The target is cytochrome b-c1 complex subunit 6 from green plants (Viridiplantae), a small component of the mitochondrial respiratory chain. The site spans helices and a connecting loop, with aromatic side chains set among charged ones.

Target sequence: MADEEPIDQKKYLEESCKPKCVRPLRAYQACMERIKGDETGHKHCTGQYFDYWSCIDNCVAPKLLDRLK

The binder is an antibody Fv that starts as: VH: EVQLVQSGAEVKKPGASVKVSCKASGYSFSRHDMHWVRQAPGQGLEWIGGIVLFIDFAKYRQKFQGRVTMTADTSTSTVYMELSSLRSEDTAVYYCARGIKLTPRSPIPSGLDVWGQGTLVTVSS VL: DVQVTQSPSSLSASVGDRVTITCRSSQSIDDENGLSSLSWYLHKPGKAPQLLIYEASKRASGVPDRFSGSGSGTDFTLTISSLQPEDFATYYCMQHSYMPVTFGQGTKVEIK

Here is the predicted structure of the unmutated complex.
């Protein structure tokens, strides 16, 4: 079979895992809306960013392993 | 290799719109913000706006609000910038630029590490 | 909006000189942990800008160690310890601590 580039495979799996990570995704969205236009407050949502991508990575890892079989 | 490849030069009349594309490759597209920056002849760099790719969030510099729209197509790893109601002052080279990767050691968005080759947009009658 | 202002607007220097460019923001851009979203770029005609320094003092990959950044709060400095012929360019600072993102007006460095 013709495989896509490795990055395209991870991108595909990351999209398939997005529904499993709705809670941290919404936390990030809420943080971004809270800081939007705030010239005196924090402009970063670093913790929420890492929470989301950690959730995604945990979901993707077993699916990548299955593809290596 | 990480690349941002932009669509070709455009010549437009005042009042028209232009849509510039920026195709990303070689990295995890949704993990990095994407920004658009322009340089008019004889001028400095000007930030137009940016988009967060894993949520529906864009922020534009006030002077472009209402005239600019930034969108992304995750399936093609492509970001678009559309600028409407063009004026001669909008003649510039337009760049897309990727925000740095965030890691525990570099935890804040503080730089634009990969840039597209630029797209010249000329607005003339 | 947070403005950043560079000084000087232009300078001429010889190969081997130490060059210092400053960037001043209209308010502190440090976050709660003391980190500053301040970056420096090199831009040559006909080429895309190149990131030199991010987070005020961190050198980007592949950037020669003659380039260094320092500062916090409102005052930031880019230093080129020994100017080389290829360093002829316009330099920009950029703050990303507050939206909208803003660039300094640029500093043109000319080699004598």
């Amino acid at each position: 079979m013709a495989d896509e580039e490795p990055i395209d495979q991870k991108k595909y799996l990351e999209e398939s895992c997005k529904p499993k990570c709705v809670r941290p995704l919404r936390a990030y969205q809420a943080c971004m809306e809270r800081i939007k236009g705030d010239e005196t407050g924090h402009k970063h949502c670093t913790g929420q960013y890492f929470d989301y991508w950690s959730c995604i990575d945990n979901c993707v890892a077993p699916k990548l392993l299955d593809r290596l079989k | 290799e990480v690349q941002l490849v932009q669509s070709g030069a455009e010549v437009k009349k005042p009042g028209a719109s232009v849509k510039v594309s920026c195709k990303a490759s070689g990295y995890s597209f949704s993990r990095h913000d994407m920004h658009w920056v322009r340089q008019a002849p004889g001028q400095g760099l000007e930030w137009i706006g940016g988009i967060v790719l894993f949520i529906d969030f864009a922020k534009y510099r006030q002077k472009f609000q209402g005239r600019v729209t930034m969108t992304a197509d995750t399936s093609t790893s492509t970001v678009y910038m559309e600028l409407s109601s063009l004026r001669s002052e909008d003649t510039a080279v337009y760049y897309c630029a990727r925000g740095i990767k965030l890691t525990p050691r570099s935890p804040i968005p503080s730089g634009l590490d990969v840039w597209g080759q630029g797209t010249l947009v000329t607005v003339s009658s | 909006d947070v403005q950043v202002t560079q000084s000087p607007s232009s300078l001429s220097a010889s190969v081997g000189d130490r060059v210092t460019i400053t960037c001043r923001s209209s308010q502190s851009i440090d976050d709660e942990n003391g980190l500053s979203s301040l970056s420096w770029y090199l831009h040559k005609p006909g080429k895309a800008p190149q990131l030199l320094i991010y987070e005020a003092s961190k050198r980007a990959s592949g950037v020669p160690d003659r380039f260094s950044g320092s500062g916090s709060g409102t005052d930031f400095t880019l230093t080129i310890s020994s100017l080389q012929p290829e360093d002829f360019a316009t330099y920009y600072c950029m703050q990303h601590s507050y939206m909208p993102v803003t660039f300094g007006q640029g500093t043109k460095v000319e080699i004598k």

All structures and binding effects here are computed rather than measured, so they may be mistaken. Numbering runs sequentially along each chain, and binder residues are marked heavy or light. Each candidate is made from the running best and compared with it.

## Heavy K101→R

What does heavy K101→R do in CDR-H3?

It is predicted to bind worse. Neither side chain makes steady contact with the target, but heavy F54 loses a backbone hydrogen bond to target K18, and heavy I108 comes away from target H44. Since the charge is unchanged, the cost may arise indirectly through loop shape.

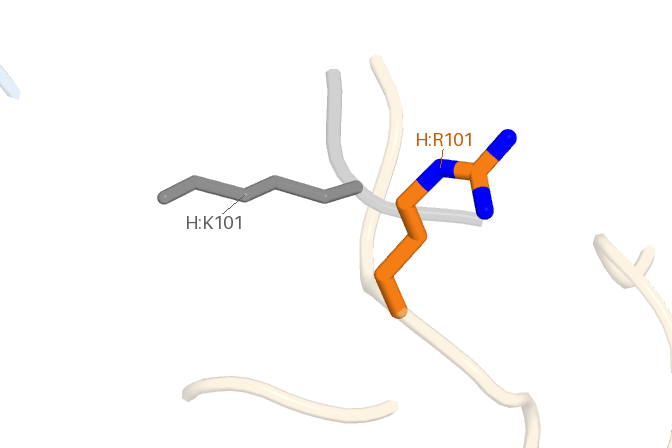
Heavy K101→R is shown with the old side chain gray and the new one orange; target residues, blue in close-ups, are too distant to appear here. These views use one predicted model apiece and draw its polar contacts as dashes; only those that persist from model to model count as bonds in the text.

## Heavy F57→V and A58→K

How do heavy F57→V and A58→K fare together in CDR-H2?

The calculation disfavors the pair. Heavy F57 originally rests against target M32 and K36, while heavy A58 only grazes that lysine. The candidate cannot be placed reliably, so its contacts are unknown. Lost ring packing or repulsion between lysines could each contribute.

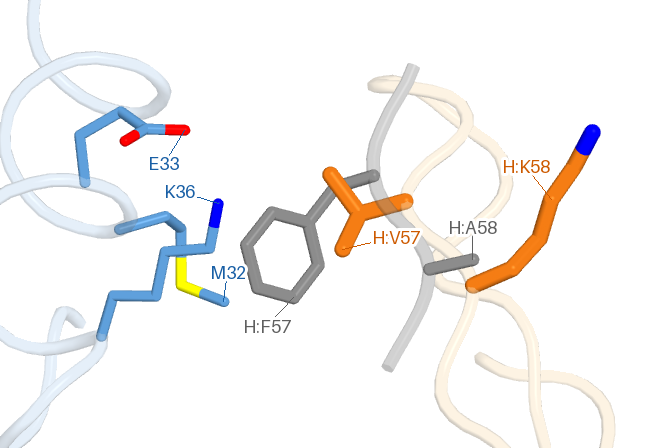
Heavy F57→V and A58→K appear with target M32, E33 and K36.

## Heavy I108→S

What follows from heavy I108→S in CDR-H3?

This substitution is computed to be unfavorable. The isoleucine lies against target H44, whereas the serine version has no dependable modelled position. A small polar side chain may give up useful nonpolar surface.

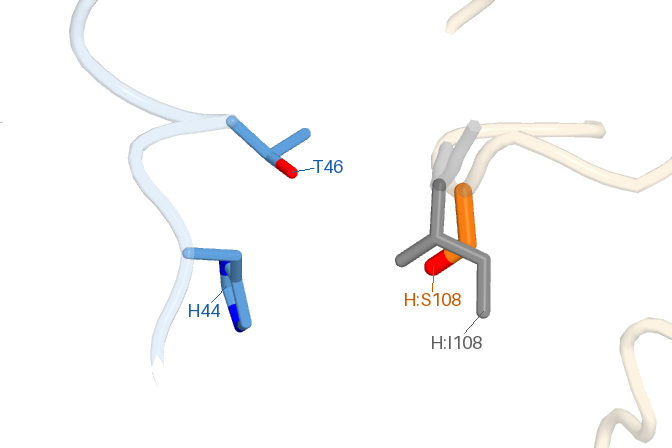
Heavy I108→S is drawn beside target H44 and T46.

## Heavy L102→V

Does heavy L102→V in CDR-H3 make a difference?

Yes, predicted binding is worse. Leucine meets the rings of target Y49 and F50, and with valine the arrangement of the complex is uncertain. Valine is shorter and branches nearer the backbone, so it may fail to reach those rings.

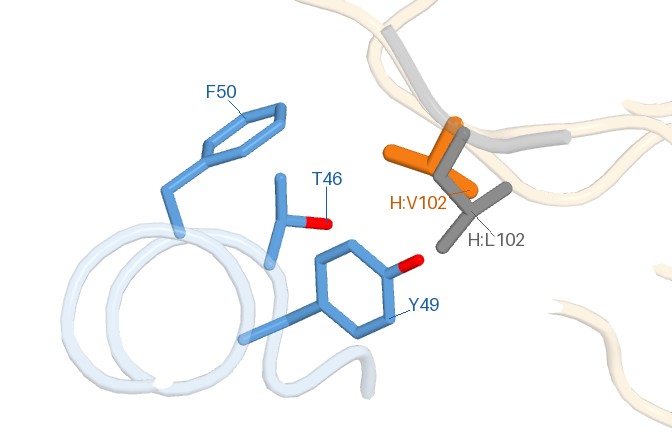
Heavy L102→V is shown with target T46, Y49 and F50.

## Light S97→G and P100→L

What happens when CDR-L3 takes light S97→G and P100→L?

The pair is predicted to bind better and replaces the starting design as the running best. Light L100 packs against target E39, where proline had no steady contact. Light position 97 trades a glancing touch on target K43 for one on G41.

Elsewhere, light S28 gains a backbone hydrogen bond to target H42, and light E32 a hydrogen bond to target H44. Heavy P107 exchanges its backbone bond to target T46 for packing on F50, while heavy I55 and I108 leave target L25 and H44, respectively. Adding glycine and removing proline may let the loop settle differently, though neither substitution can be credited alone.

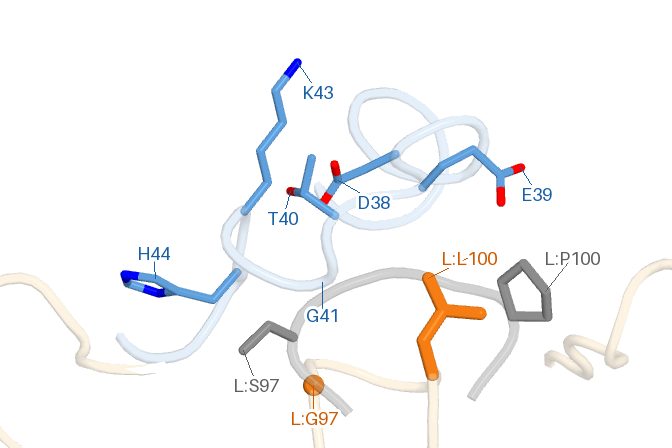
Light S97→G and P100→L appear with target residues including E39, G41 and K43.

## Heavy P104→R

How does heavy P104→R in CDR-H3 compare?

Predicted binding is about the same, so proline stays. It only brushes target F50, whereas arginine lies against that ring and hydrogen-bonds to target S54. Heavy T74, however, loses its backbone bond to target K11, which may offset the gains.

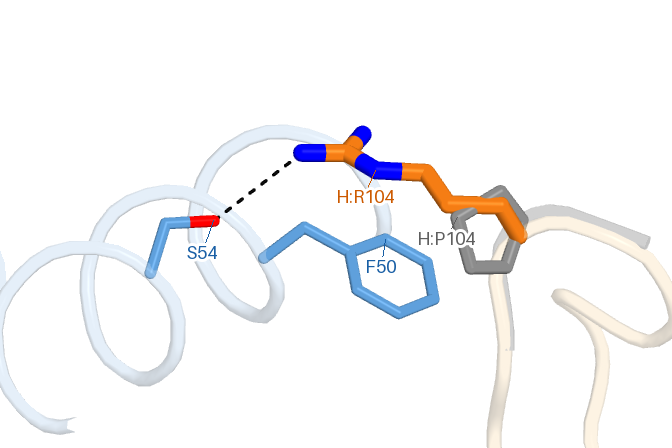
Heavy P104→R is drawn with target F50 and S54.

## Heavy I108→L

What is the effect of heavy I108→L in CDR-H3?

The calculation finds it roughly neutral, and it is not carried forward. Isoleucine has no steady target contact in the running best, and leucine restores packing against target H44. Given the earlier serine result, nonpolar bulk may matter more here than that particular contact.

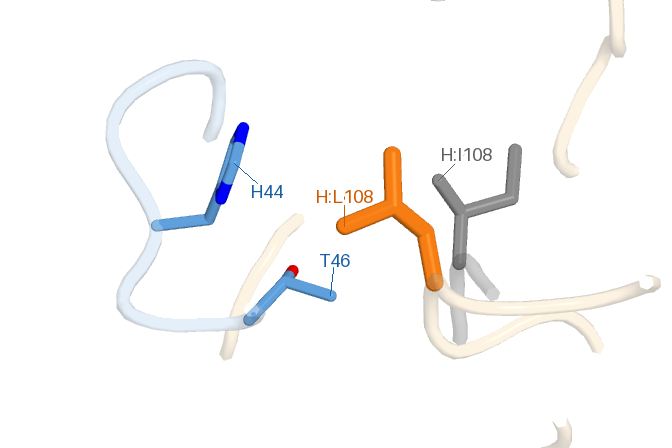
Heavy I108→L appears beside target H44 and T46.

## Heavy R31→E and F54→W

What comes of pairing heavy R31→E in CDR-H1 with heavy F54→W in CDR-H2?

This candidate is predicted to bind far worse. Although near the like charge of target K10, heavy R31 forms salt bridges with target E14 and D57, a backbone hydrogen bond to Y49 and packing on W53. Glutamate keeps none of these, plausibly because the acidic partners repel it.

Heavy W54 retains the phenylalanine's contacts with target L25, Y28, Y49 and Y52 but loses W53. Other hydrogen bonds to target K11 and E14 vanish, while contacts with target E33 and H42 appear. Charge reversal is a plausible cause, but the larger ring may also contribute.

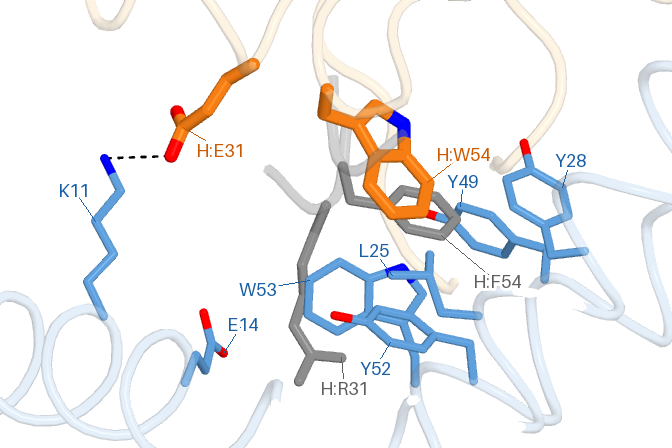
Heavy R31→E and F54→W are shown with target residues including E14, Y28, Y49 and W53.

## Heavy S28→T and V52→A

How does the design respond to heavy S28→T in CDR-H1 and heavy V52→A in CDR-H2?

Together they are computed to be unfavorable. The serine's hydrogen bond to target E14 fades to a faint touch with threonine, and alanine gives up the valine's marginal contact with target Y28 and M32. Heavy S77 also loses its hydrogen bond to target K11. Either substitution could be responsible.

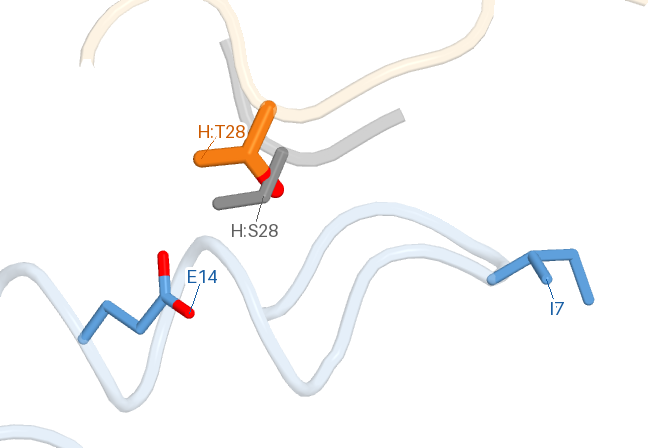
Heavy S28→T is drawn with target I7 and E14.

## Heavy P107→W

What about heavy P107→W in CDR-H3?

It is strongly disfavored by the calculation. Proline sits against target F50, and no trustworthy placement emerges with tryptophan. The large ring may not fit, or the loop may depend on proline's rigidity.

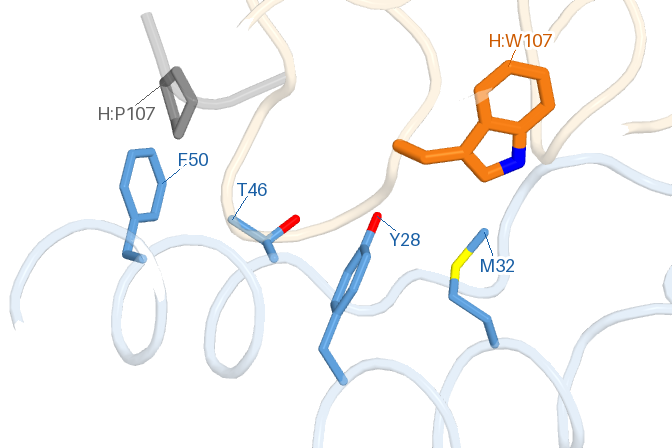
Heavy P107→W is laid onto the earlier design's pose, with target Y28, M32, T46 and F50.

## Light S28→D

Does light S28→D in CDR-L1 change anything?

Computed binding is essentially unchanged, and serine stays. Both residues make a backbone hydrogen bond to target H42, an interaction that appears indifferent to this change of side chain.

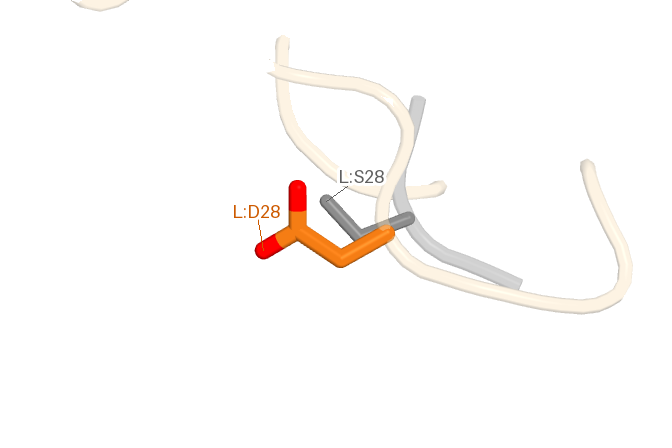
Light S28→D is shown with no target residue near enough to draw.

## Heavy F54→V

Where does heavy F54→V in CDR-H2 lead?

It is favored by the calculation and joins the running best. Valine keeps the ring's contacts with target Y28, Y52 and W53 but drops L25 and Y49. Meanwhile, light Y98 gains packing on target K43, and light S28 loses its bond to target H42. The contacts alone do not explain the gain, though a compact side chain may sit more easily among the target's rings.

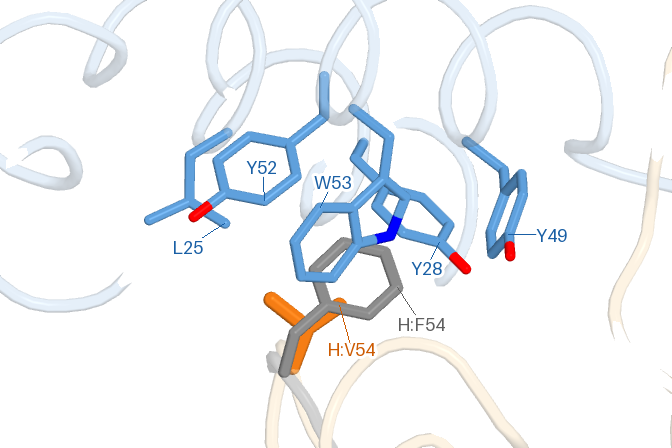
Heavy F54→V appears among target L25, Y28, Y49, Y52 and W53.

## Heavy F29→R and R31→G

What do heavy F29→R and R31→G do in CDR-H1?

The candidate is predicted to bind worse. Glycine preserves the backbone bond to target Y49 but loses the salt bridges to E14 and D57 and the packing on W53. Heavy position 29 holds no steady target contact before or after, so the new arginine apparently cannot stand in for the old.

Contacts with target K18 and E33 appear elsewhere, while heavy S28 lets go of target E14 and light Y98 of target K43. The missing salt bridges could explain the result, although replacing phenylalanine may also disturb the loop.

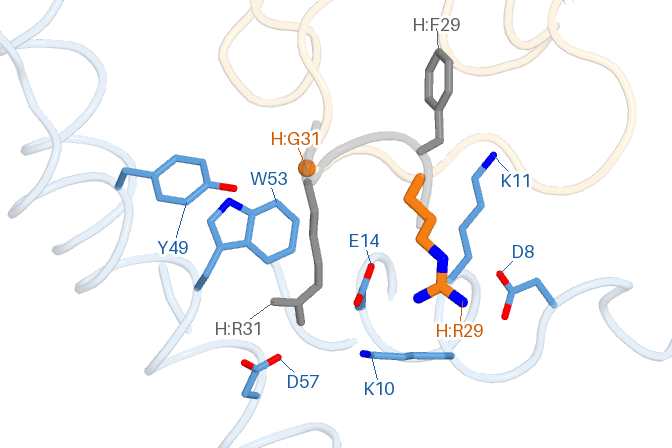
Heavy F29→R and R31→G are drawn with target residues including E14, Y49, W53 and D57.

## Heavy I55→H and light Y98→W

How do heavy I55→H in CDR-H2 and light Y98→W in CDR-L3 work out?

They are computed to be about neutral, and neither is kept. Histidine adds target L25 to the isoleucine's contacts with Y28, Q29 and M32. Tryptophan retains the tyrosine's packing on target M32, H44, C45 and T46 and reaches Y28 and Y49, but gives up I35, K43 and a backbone bond with G41.

Heavy V52 and V54 gain contacts, while heavy S30, R31 and K59 lose some. These changes may simply cancel.

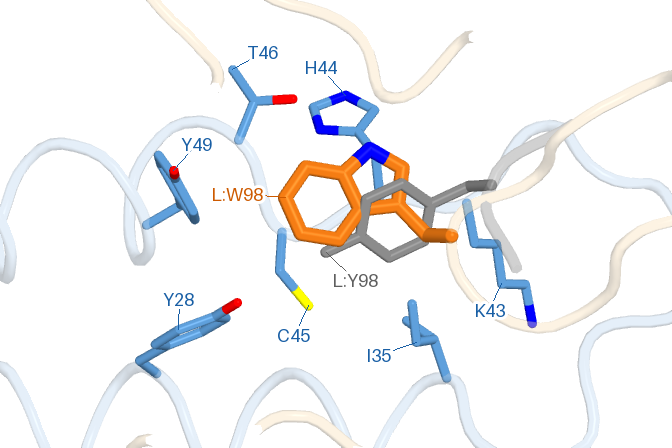
Light Y98→W is shown with target residues including Y28, I35, H44 and Y49.

## Heavy L53→P

What results from heavy L53→P in CDR-H2?

Predicted binding improves, making this the running best. Neither residue steadily touches the target. Elsewhere, heavy P104 settles against target F50 and light L100 against target G41, while heavy S28 loses its bond to target E14 and heavy V54 leaves target Y28. Proline restricts the backbone, so the benefit may come from loop shape.

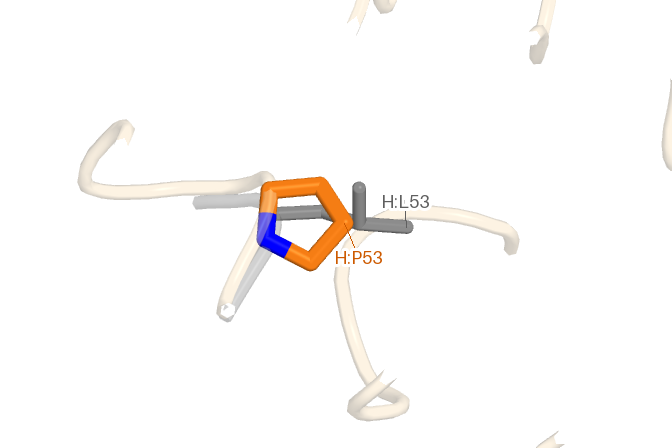
Heavy L53→P appears with no target residue close enough to include.

## Heavy R31→I

How does heavy R31→I fare in CDR-H1?

The calculation disfavors it, so arginine stays. Isoleucine keeps the backbone bond to target Y49 and the packing on W53 but cannot form salt bridges with E14 and D57. Heavy S28 and V54 gain hydrogen bonds to target E14 and K18, respectively, and light Y98 leaves target K43. This lone substitution suggests that arginine's charge matters beyond its packing.

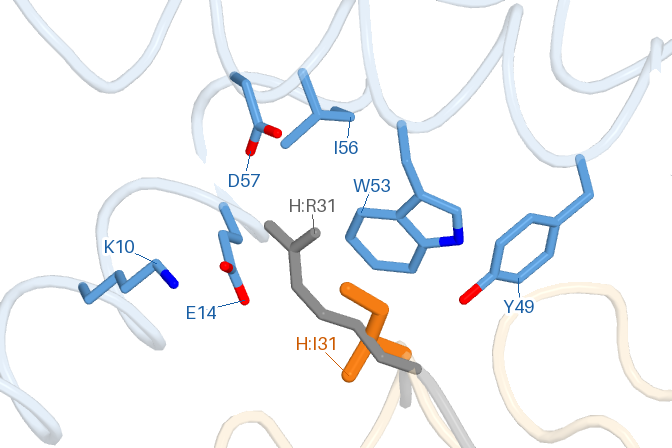
Heavy R31→I is drawn with target residues including E14, Y49, W53 and D57.

## The resulting design

The overall best carries heavy L53→P and F54→V with light S97→G and P100→L. It is predicted to bind far better than the start, with a confidently modelled interface.

Its sequence is: VH: EVQLVQSGAEVKKPGASVKVSCKASGYSFSRHDMHWVRQAPGQGLEWIGGIVPVIDFAKYRQKFQGRVTMTADTSTSTVYMELSSLRSEDTAVYYCARGIKLTPRSPIPSGLDVWGQGTLVTVSS VL: DVQVTQSPSSLSASVGDRVTITCRSSQSIDDENGLSSLSWYLHKPGKAPQLLIYEASKRASGVPDRFSGSGSGTDFTLTISSLQPEDFATYYCMQHGYMLVTFGQGTKVEIK

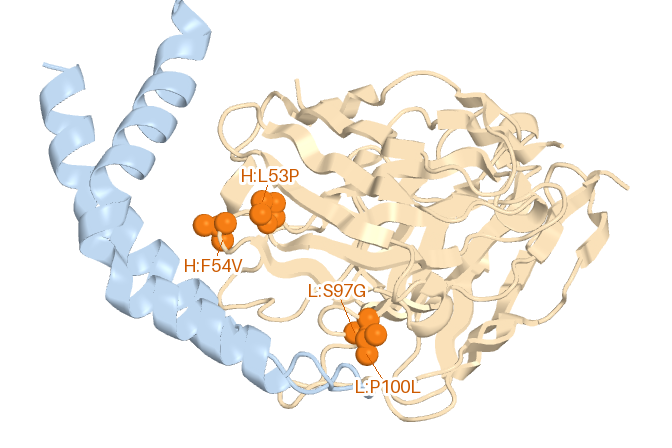
The whole final complex shows the target in pale blue and the binder in pale orange, with side chains that differ from the start as orange spheres.

What does this target want from a binder?

The predictions favor arginine at heavy 31, pairing with target E14 and D57, and moderately sized nonpolar side chains on the aromatic patch. Heavy V54 meets target Y52 and W53, heavy L102 covers target Y49 and F50, and heavy P107 also rests on that phenylalanine. Heavy I55 and F57 cover the helix around target M32, while aromatic light Y98 and nonpolar light L100 engage the target's loop. Proline at heavy 53 is favored, as is light G97 together with L100, possibly for the loop shapes they allow.

The predictions argue against removing or reversing the charge at heavy 31, shortening heavy L102, or putting tryptophan at heavy 107 or serine at heavy 108. Extra contacts alone do not reliably improve computed binding, and even a conservative substitution without direct contact, such as heavy K101→R, can weaken it.